# Recognition of a glutaredoxin by a nanobody

The target is a glutaredoxin from Aerococcaceae: MKAILYYSDKCPDTPPFVEALKAQNIDYDSINIMASMKNLKEFLALRDQKEAFLPIKAAHQAGVPVLKWGDQFIFDLEELSDL

The starting binder is a nanobody (VHH): EVQLLESGGGEVQPGGSLRLSCAASGFTFSDYIMSWYRQAPGKQREWVSTIDRGGDTYYAESVKGRFTISRDNAKNTLYLQMSSLRAEDTAVYYCAAKDGKSSSRSFLFPSKLRYWGQGTLVTVKP

The predicted pose of the binder on its target:
Amino acid sequence: MKAILYYSDKCPDTPPFVEALKAQNIDYDSINIMASMKNLKEFLALRDQKEAFLPIKAAHQAGVPVLKWGDQFIFDLEELSDL
Amino acid sequence: EVQLLESGGGEVQPGGSLRLSCAASGFTFSDYIMSWYRQAPGKQREWVSTIDRGGDTYYAESVKGRFTISRDNAKNTLYLQMSSLRAEDTAVYYCAAKDGKSSSRSFLFPSKLRYWGQGTLVTVKP
Repeated sequence: MKAILYYSDKCPDTPPFVEALKAQNIDYDSINIMASMKNLKEFLALRDQKEAFLPIKAAHQAGVPVLKWGDQFIFDLEELSDL
Repeated sequence: EVQLLESGGGEVQPGGSLRLSCAASGFTFSDYIMSWYRQAPGKQREWVSTIDRGGDTYYAESVKGRFTISRDNAKNTLYLQMSSLRAEDTAVYYCAAKDGKSSSRSFLFPSKLRYWGQGTLVTVKP
């Protein structure tokens, strides 16, 4: 199982999240949602389908950075230590 | 009301040291993940360091081994000890606070509020 990080290079939360991923030795692939329309559409499909994003959408947040680990979505760096 | 007030900036020679402080008020300091960011003129704001609520610390690669982040929850104060300063460290340094409550799946409307200070200038003379 390979984790996927969805991120924006414009989001100030991305760098500390990435450093926390390194600290936990989590192997992951990265998808920059700003790099292409394909990447953005892939992320939006998840954001629009998955229950994990309901609070994100209600709060009018983008929902990045987020680590997708199987069916789990981790939004907060402090939760990474629980994996 | 939330306030973050940075201090301790100034001019320093290469190889020198400075200690930045960020006095926080208007929120429960121990509930927040605290960070330093910096912005050089004409450049994008970049992340420097984060200390979480449990005291775990994280650093940008460019500052590892030279900067130390710490917090004193009793004084509601965040610190950044900077050593071995280089010209590339010249920037306005910003304190930032982010609500450390995770997005609990039991809460439909979690808030991830983020607050910024006004900044303190650090100049490393060539």

Residues are numbered sequentially along each chain, not by an antibody scheme. Every structure and binding effect described here is computed, not measured.

## The site

The site mixes acidic residues with prolines and other nonpolar side chains. The nanobody's framework lays Tyr37 and Trp116 against target Pro12, and Trp47 against target Pro15, Pro16 and Glu19. Its second complementarity-determining region (CDR2) meets target Glu78, while Lys98 and Arg114 of CDR3 pair with target Asp13. Each mutant is compared with the baseline, the best design so far.

## Tyr59→Trp/Phe107→Tyr/Arg114→Glu

Carrying these mutations, the modelled complex appears far less stable than the starting baseline. Arg114→Glu replaces a salt-bridge partner of target Asp13 with a like charge, whereas binder Tyr59 and Phe107 have little or no contact to lose. Repulsion is a plausible cause, but the mutant has no reliable pose in which to check it.

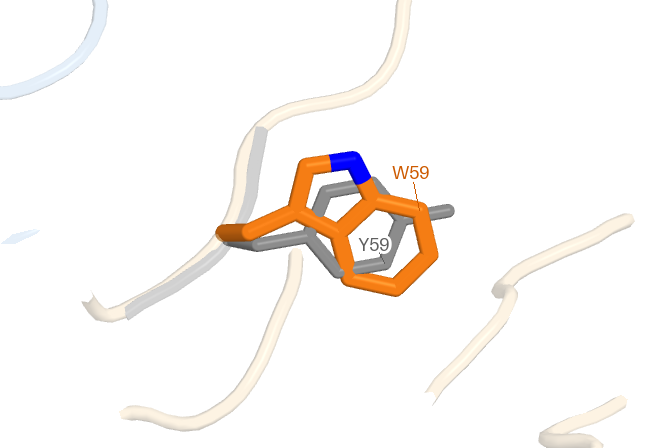
Tyr59→Trp, with the old side chain gray and the new one orange; target residues, blue in other close-ups, are too distant to be drawn. Here and below, any dashes link polar atoms that lie close in one sampled model; the description keeps to bonds found in a majority of the models.

## Arg53→Gly/Tyr58→Ser/Ser103→Thr/Phe109→Tyr

The predicted effect of this change is a much looser hold, with no dependable binding geometry. In the baseline, Arg53 forms a salt bridge with target Glu78, and Tyr58 covers target Glu19, Ala20 and Leu77. Shortening both probably strips CDR2 of its support, although neither mutation is tested alone.

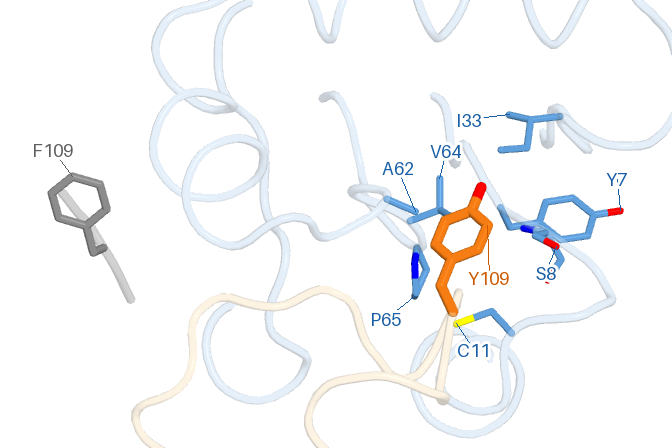
Phe109→Tyr, overlaid on the baseline pose near target Tyr7, Cys11, Val64 and Pro65.

## Arg53→Lys/Gly54→Pro/Gly100→Ala/Phe109→Leu

The expectation is that this set greatly weakens binding. The mutant cannot be placed with confidence. Lysine keeps the charge that pairs with target Glu78, but Arg53 also bonds to that residue through its backbone, which an adjacent proline might distort.

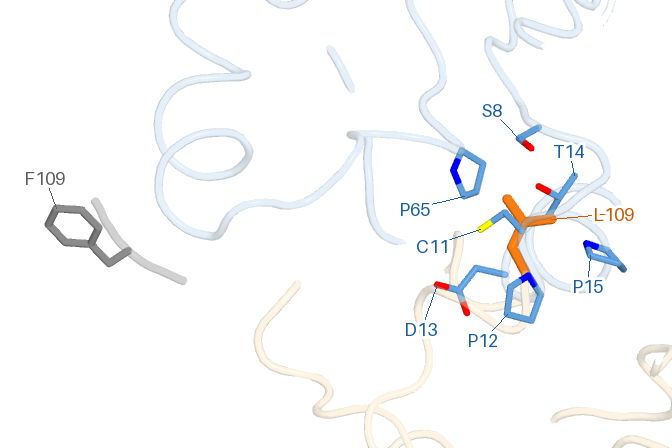
Phe109→Leu, overlaid on the baseline pose near target Cys11, Pro12, Asp13 and Pro65.

## Gly100→Arg

Given Gly100→Arg, the model expects improved binding, and this mutant becomes the baseline. The glycine grazes target Glu78, and the arginine only brushes target Asp76. The pose shifts, however, bringing binder Lys101 against target Phe75. The gain may come from this repositioning, or from added positive charge beside an acidic surface.

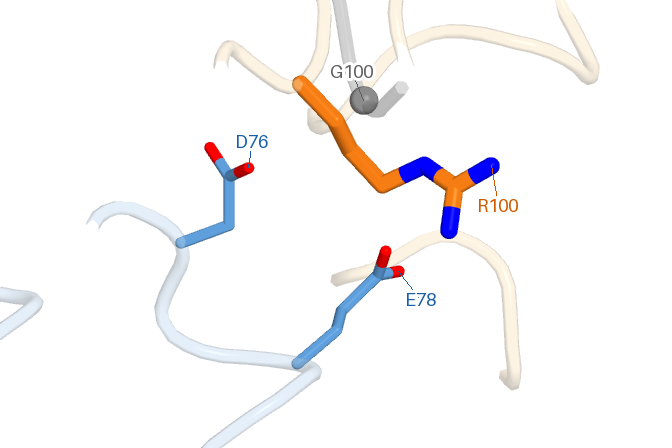
Gly100→Arg, with target Asp76 and Glu78.

## Gly54→Glu/Lys98→Gly/Lys101→Gln/Ser106→Thr

With these mutations, the computed complex appears far less stable than the baseline, and its geometry is uncertain. Beforehand, Lys98 rests on target Asp13 and Lys101 on target Ile56 and Phe75. Removing both positive charges while adding a carboxylate near target Glu78 probably suits the acidic site poorly.

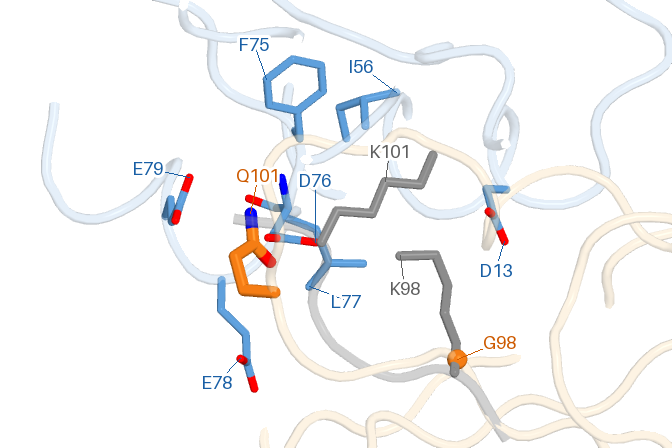
Lys101→Gln and Lys98→Gly, overlaid on the baseline pose with target Asp13, Ile56, Phe75 and Asp76.

## Lys112→Gly

The predicted effect of Lys112→Gly is a looser hold. Neither the baseline's lysine nor the glycine touches the target consistently, so the contacts do not explain the loss.

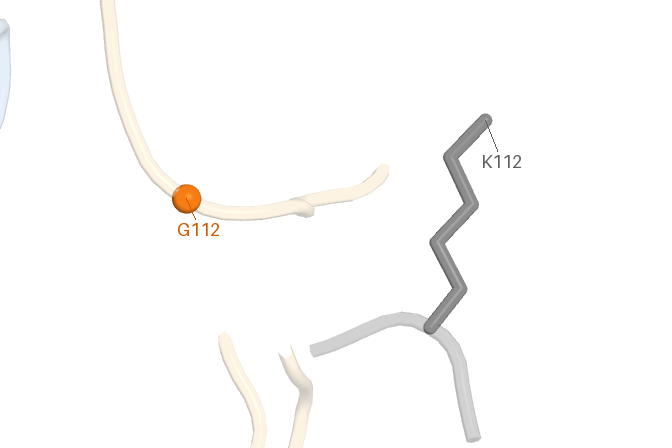
Lys112→Gly, with no target residue near enough to draw.

## Asp52→Arg/Ser106→Asn/Leu113→Val

This combination is expected to weaken binding severely. Binder Asp52 lies against the like charge of target Glu78, so a reversal looks attractive, yet no credible pose emerges. Arginine may be too large for the position, though the accompanying mutations could contribute.

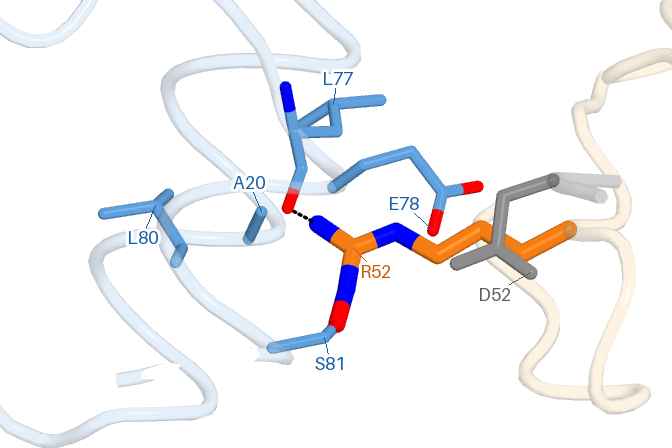
Asp52→Arg, with target Ala20, Leu77, Glu78 and Ser81.

## Asp52→His

Given Asp52→His alone, predicted binding is greatly diminished, again without a trustworthy pose. Removing the negative charge beside target Glu78 is therefore not sufficient. Histidine and arginine are both bulkier than aspartate, which suggests that space here is limited.

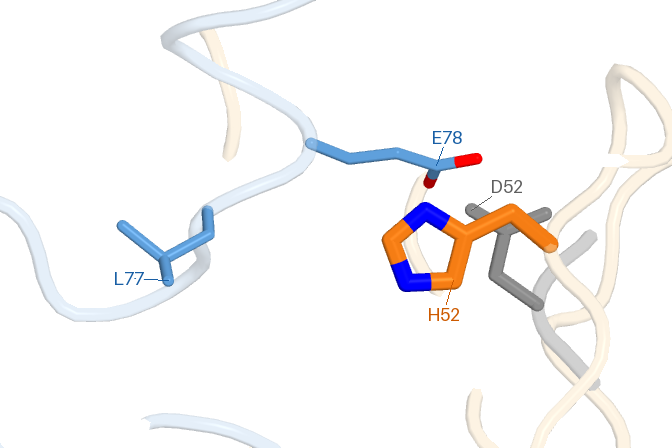
Asp52→His, with target Leu77 and Glu78.

## Ile33→Val/Asp52→Thr/Gly54→Arg/Ser103→Arg

Carrying this set, the modelled complex appears more stable, and it becomes the baseline. In a shifted pose, Val33 and Thr52 still lie against target Glu78, the threonine shedding the like charge without adding bulk. Arg54 hydrogen-bonds to the target's Ser81 and Glu78 backbone.

Binder Arg103 settles on target Phe75, which binder Lys101 leaves, and forms salt bridges with target Asp76 and Glu79. Better charge complementarity is a likely explanation, but no single mutation can take the credit.

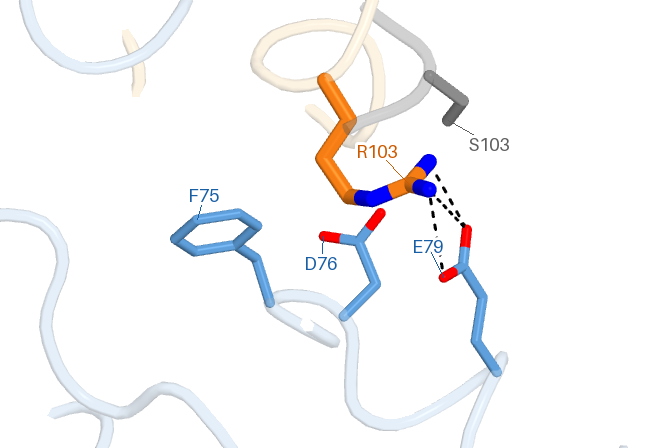
Ser103→Arg, with target Phe75, Asp76 and Glu79.

## Pro110→Phe

The computed hold after Pro110→Phe is neither appreciably tighter nor looser, so the baseline stands. The proline's contact with target Ala59 disappears, as do the salt bridges from binder Arg103 to target Asp76 and Glu79. These interactions may count for little individually.

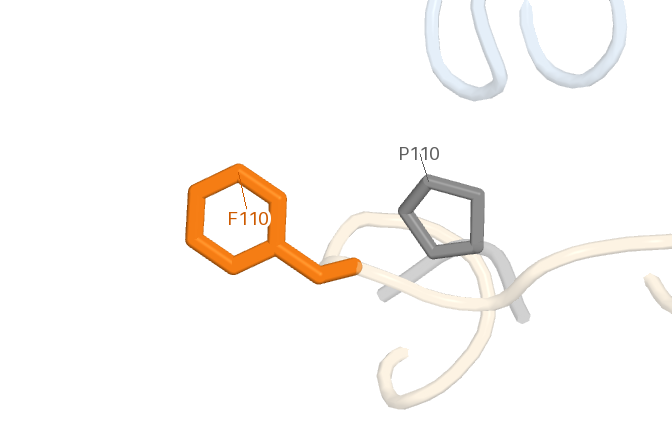
Pro110→Phe, with no target residue near enough to draw.

## Tyr32→Phe/Phe107→Tyr/Pro110→Ala

The prediction is that these mutations leave binding about unchanged, and they are not kept. Tyr107 adds target Pro55 to an existing contact with target Ala58, and binder Arg100 pairs with target Asp76 and Glu78. Lost contacts with target Ala59 and Glu79 may offset those gains. Binder position 32 stays out of steady contact.

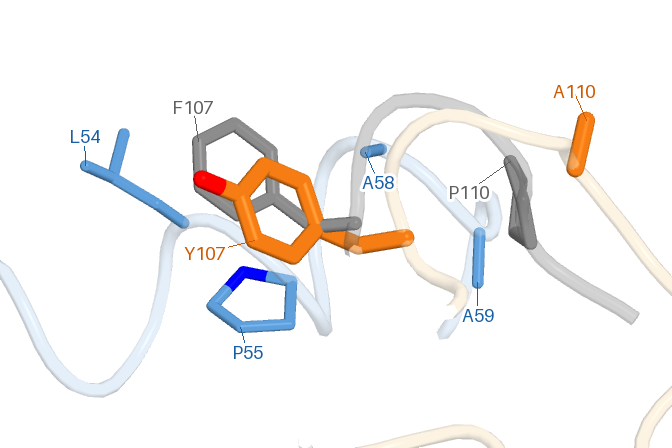
Phe107→Tyr and Pro110→Ala, with target Leu54, Pro55, Ala58 and Ala59.

## Val33→Tyr

Given Val33→Tyr, the model expects diminished binding. Where valine meets only target Glu78, tyrosine spreads across target Asp76, Leu77 and Glu78 and hydrogen-bonds to the aspartate. Binder Arg103 meanwhile loses its salt bridge to that residue. Since the same bridge is lost at little cost with Pro110→Phe, the contacts give no clear explanation.

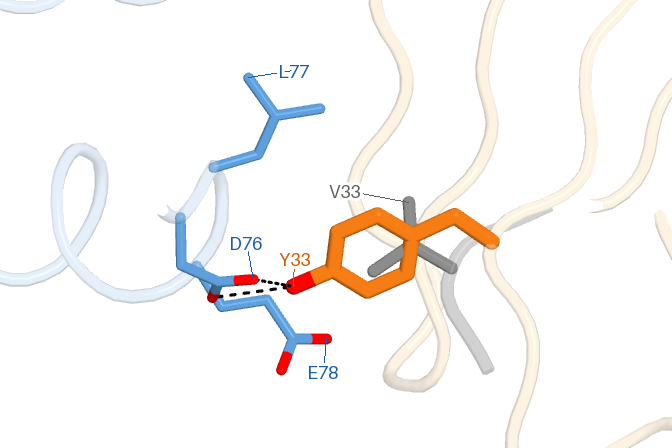
Val33→Tyr, with target Asp76, Leu77 and Glu78.

## Asp99→Asn/Lys101→Arg/Ser102→Tyr

With these mutations, the computed complex appears more stable, and all are carried forward. Unlike the baseline's lysine, Arg101 engages target Ile56, Gln61 and Phe75, with hydrogen bonds to target Gln61 and Asp76. Binder Lys98 also gains a salt bridge to target Asp76.

Tyr102 only skims target Pro55, and Asn99 removes a negative charge without making steady contact. Both the new packing and the change in charge may help.

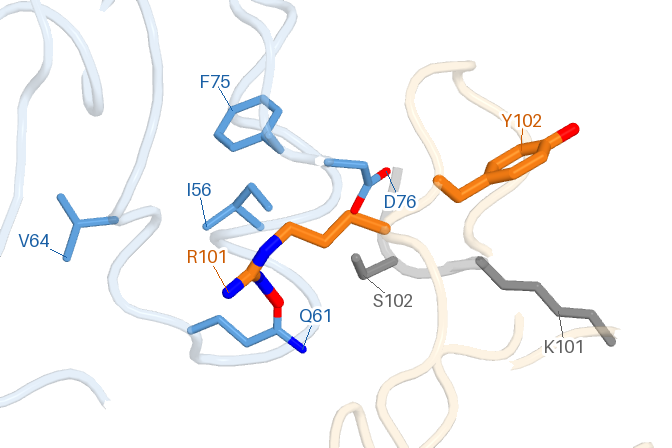
Lys101→Arg and Ser102→Tyr, with target Ile56, Gln61, Phe75 and Asp76.

## Lys98→Thr/Arg105→Tyr/Pro110→Ala

The predicted effect of this change is a tighter hold, making it the baseline. Thr98 gives up salt bridges to target Asp13 and Asp76, and binder positions 105 and 110 have no lasting contact before or after.

Elsewhere, binder Thr52 and the Arg54 backbone gain hydrogen bonds to target Glu78, and binder Arg53 pairs with target Asp76. The binder's Val33 and Arg101 lose some contacts. The benefit seems indirect, perhaps through better seating of CDR2.

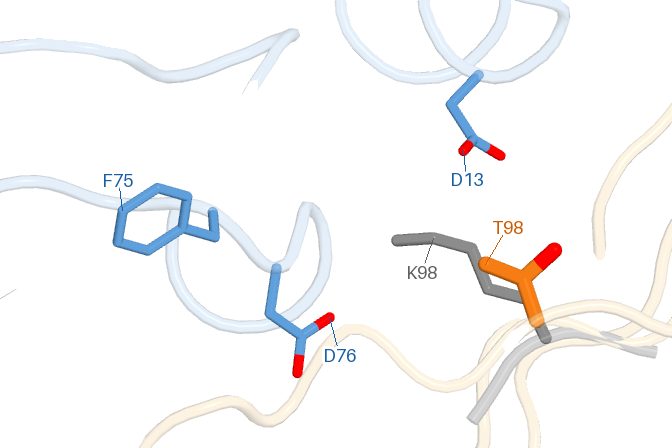
Lys98→Thr, with target Asp13, Phe75 and Asp76.

## Tyr59→Glu/Arg100→Val/Arg101→Tyr

These mutations are expected to weaken binding greatly. In this baseline, Arg100 forms a salt bridge with target Asp13 and hydrogen-bonds to the backbone of target Pro65 and Phe75. Valine can do neither and simply leans on that phenylalanine, which probably accounts for much of the loss. Tyr101 has no steady contact, and Glu59 remains at the fringe of target Glu19.

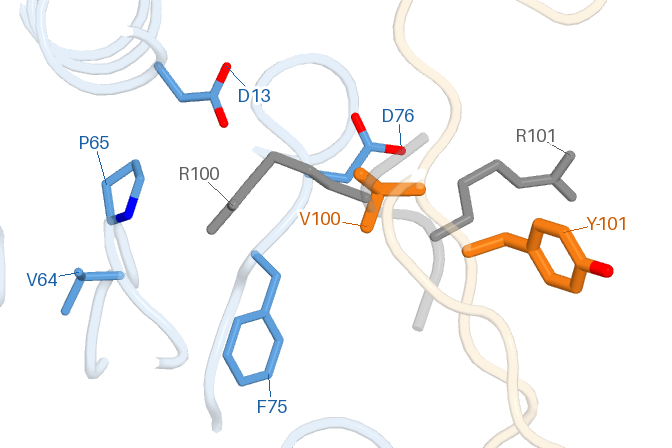
Arg100→Val and Arg101→Tyr, with target Asp13, Pro65, Phe75 and Asp76.

## Arg54→Lys/Arg100→Ser/Tyr102→Ser

Given this set, the model expects sharply diminished binding. Ser100 retains only packing against target Asp76. Ser102 hydrogen-bonds to target Glu79 but lacks the ring that now covers target Pro55, Ile56 and Phe75 in the baseline. Lys54 keeps a salt bridge with target Asp82, but loses the one with target Glu78 and the hydrogen bond to target Ser81. Each loss may contribute.

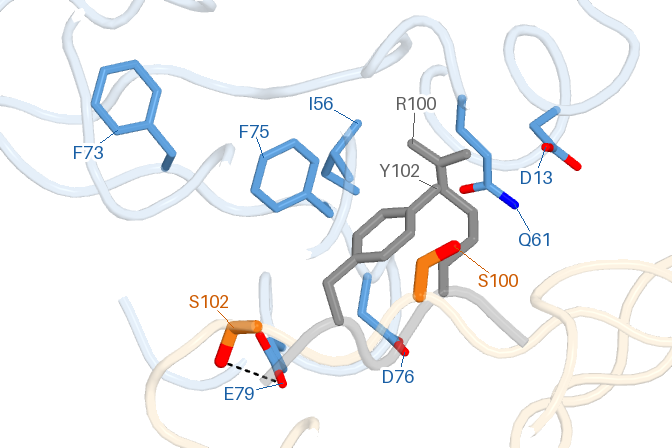
Arg100→Ser and Tyr102→Ser, with target Asp13, Ile56, Phe75, Asp76 and Glu79.

## Thr50→Phe/Arg100→Tyr/Tyr102→Gln/Phe107→Trp

Carrying these mutations, the modelled complex appears far less stable than the baseline and has no well-defined pose. The binder again gives up Arg100 and Tyr102, while a large ring replaces the threonine that sits on target Pro16. Lost interactions and crowding are both plausible causes.

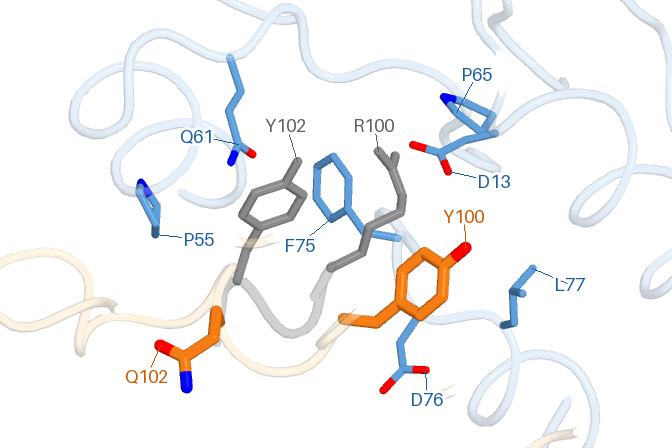
Arg100→Tyr and Tyr102→Gln, with target Asp13, Pro55, Pro65 and Phe75.

## The final design

The best design is the baseline established by Lys98→Thr/Arg105→Tyr/Pro110→Ala. It also carries Gly100→Arg, Ile33→Val/Asp52→Thr/Gly54→Arg/Ser103→Arg and Asp99→Asn/Lys101→Arg/Ser102→Tyr. It is predicted to bind far better than the starting nanobody, through a confidently modelled interface.

Its sequence is: EVQLLESGGGEVQPGGSLRLSCAASGFTFSDYVMSWYRQAPGKQREWVSTITRRGDTYYAESVKGRFTISRDNAKNTLYLQMSSLRAEDTAVYYCAATNRRYRSYSFLFASKLRYWGQGTLVTVKP

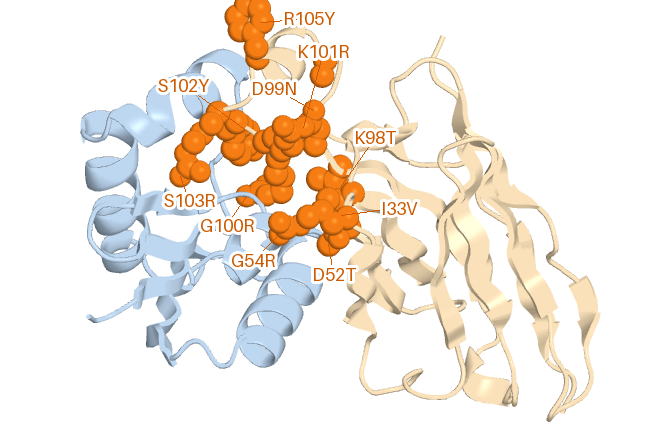
The final complex, with the target pale blue, the binder pale orange and the side chains that differ from the start as orange spheres.

## What this target wants from a binder

The predictions favor well-placed arginines facing the target's acidic residues. Binder Arg53 and Arg54 surround target Glu78 and extend to target Asp76 and Asp82, while binder Arg103 meets target Glu79. Binder Arg100 and Arg114 share target Asp13. The evidence is strongest for Arg100, which improves predicted binding by itself, while every combination that replaces it fares much worse.

Aromatic side chains suit the nonpolar patches. Binder Tyr37, Trp47 and Trp116, never varied here, cover the target's Pro12, Pro15 and Pro16. Binder Tyr58 lies on target Ala20, Ala23 and Leu77, and binder Tyr102 on target Pro55, Ile56 and Phe75.

At binder positions 33 and 52, the predictions favor compact residues such as valine and threonine over bulky ones. They also disfavor combinations that put carboxylates near the target's acids or cut binder Tyr58 or Tyr102 down to serine. Placement seems to matter more than sheer charge or extent of contact, since a mutant can give up salt bridges and still be predicted to bind more tightly.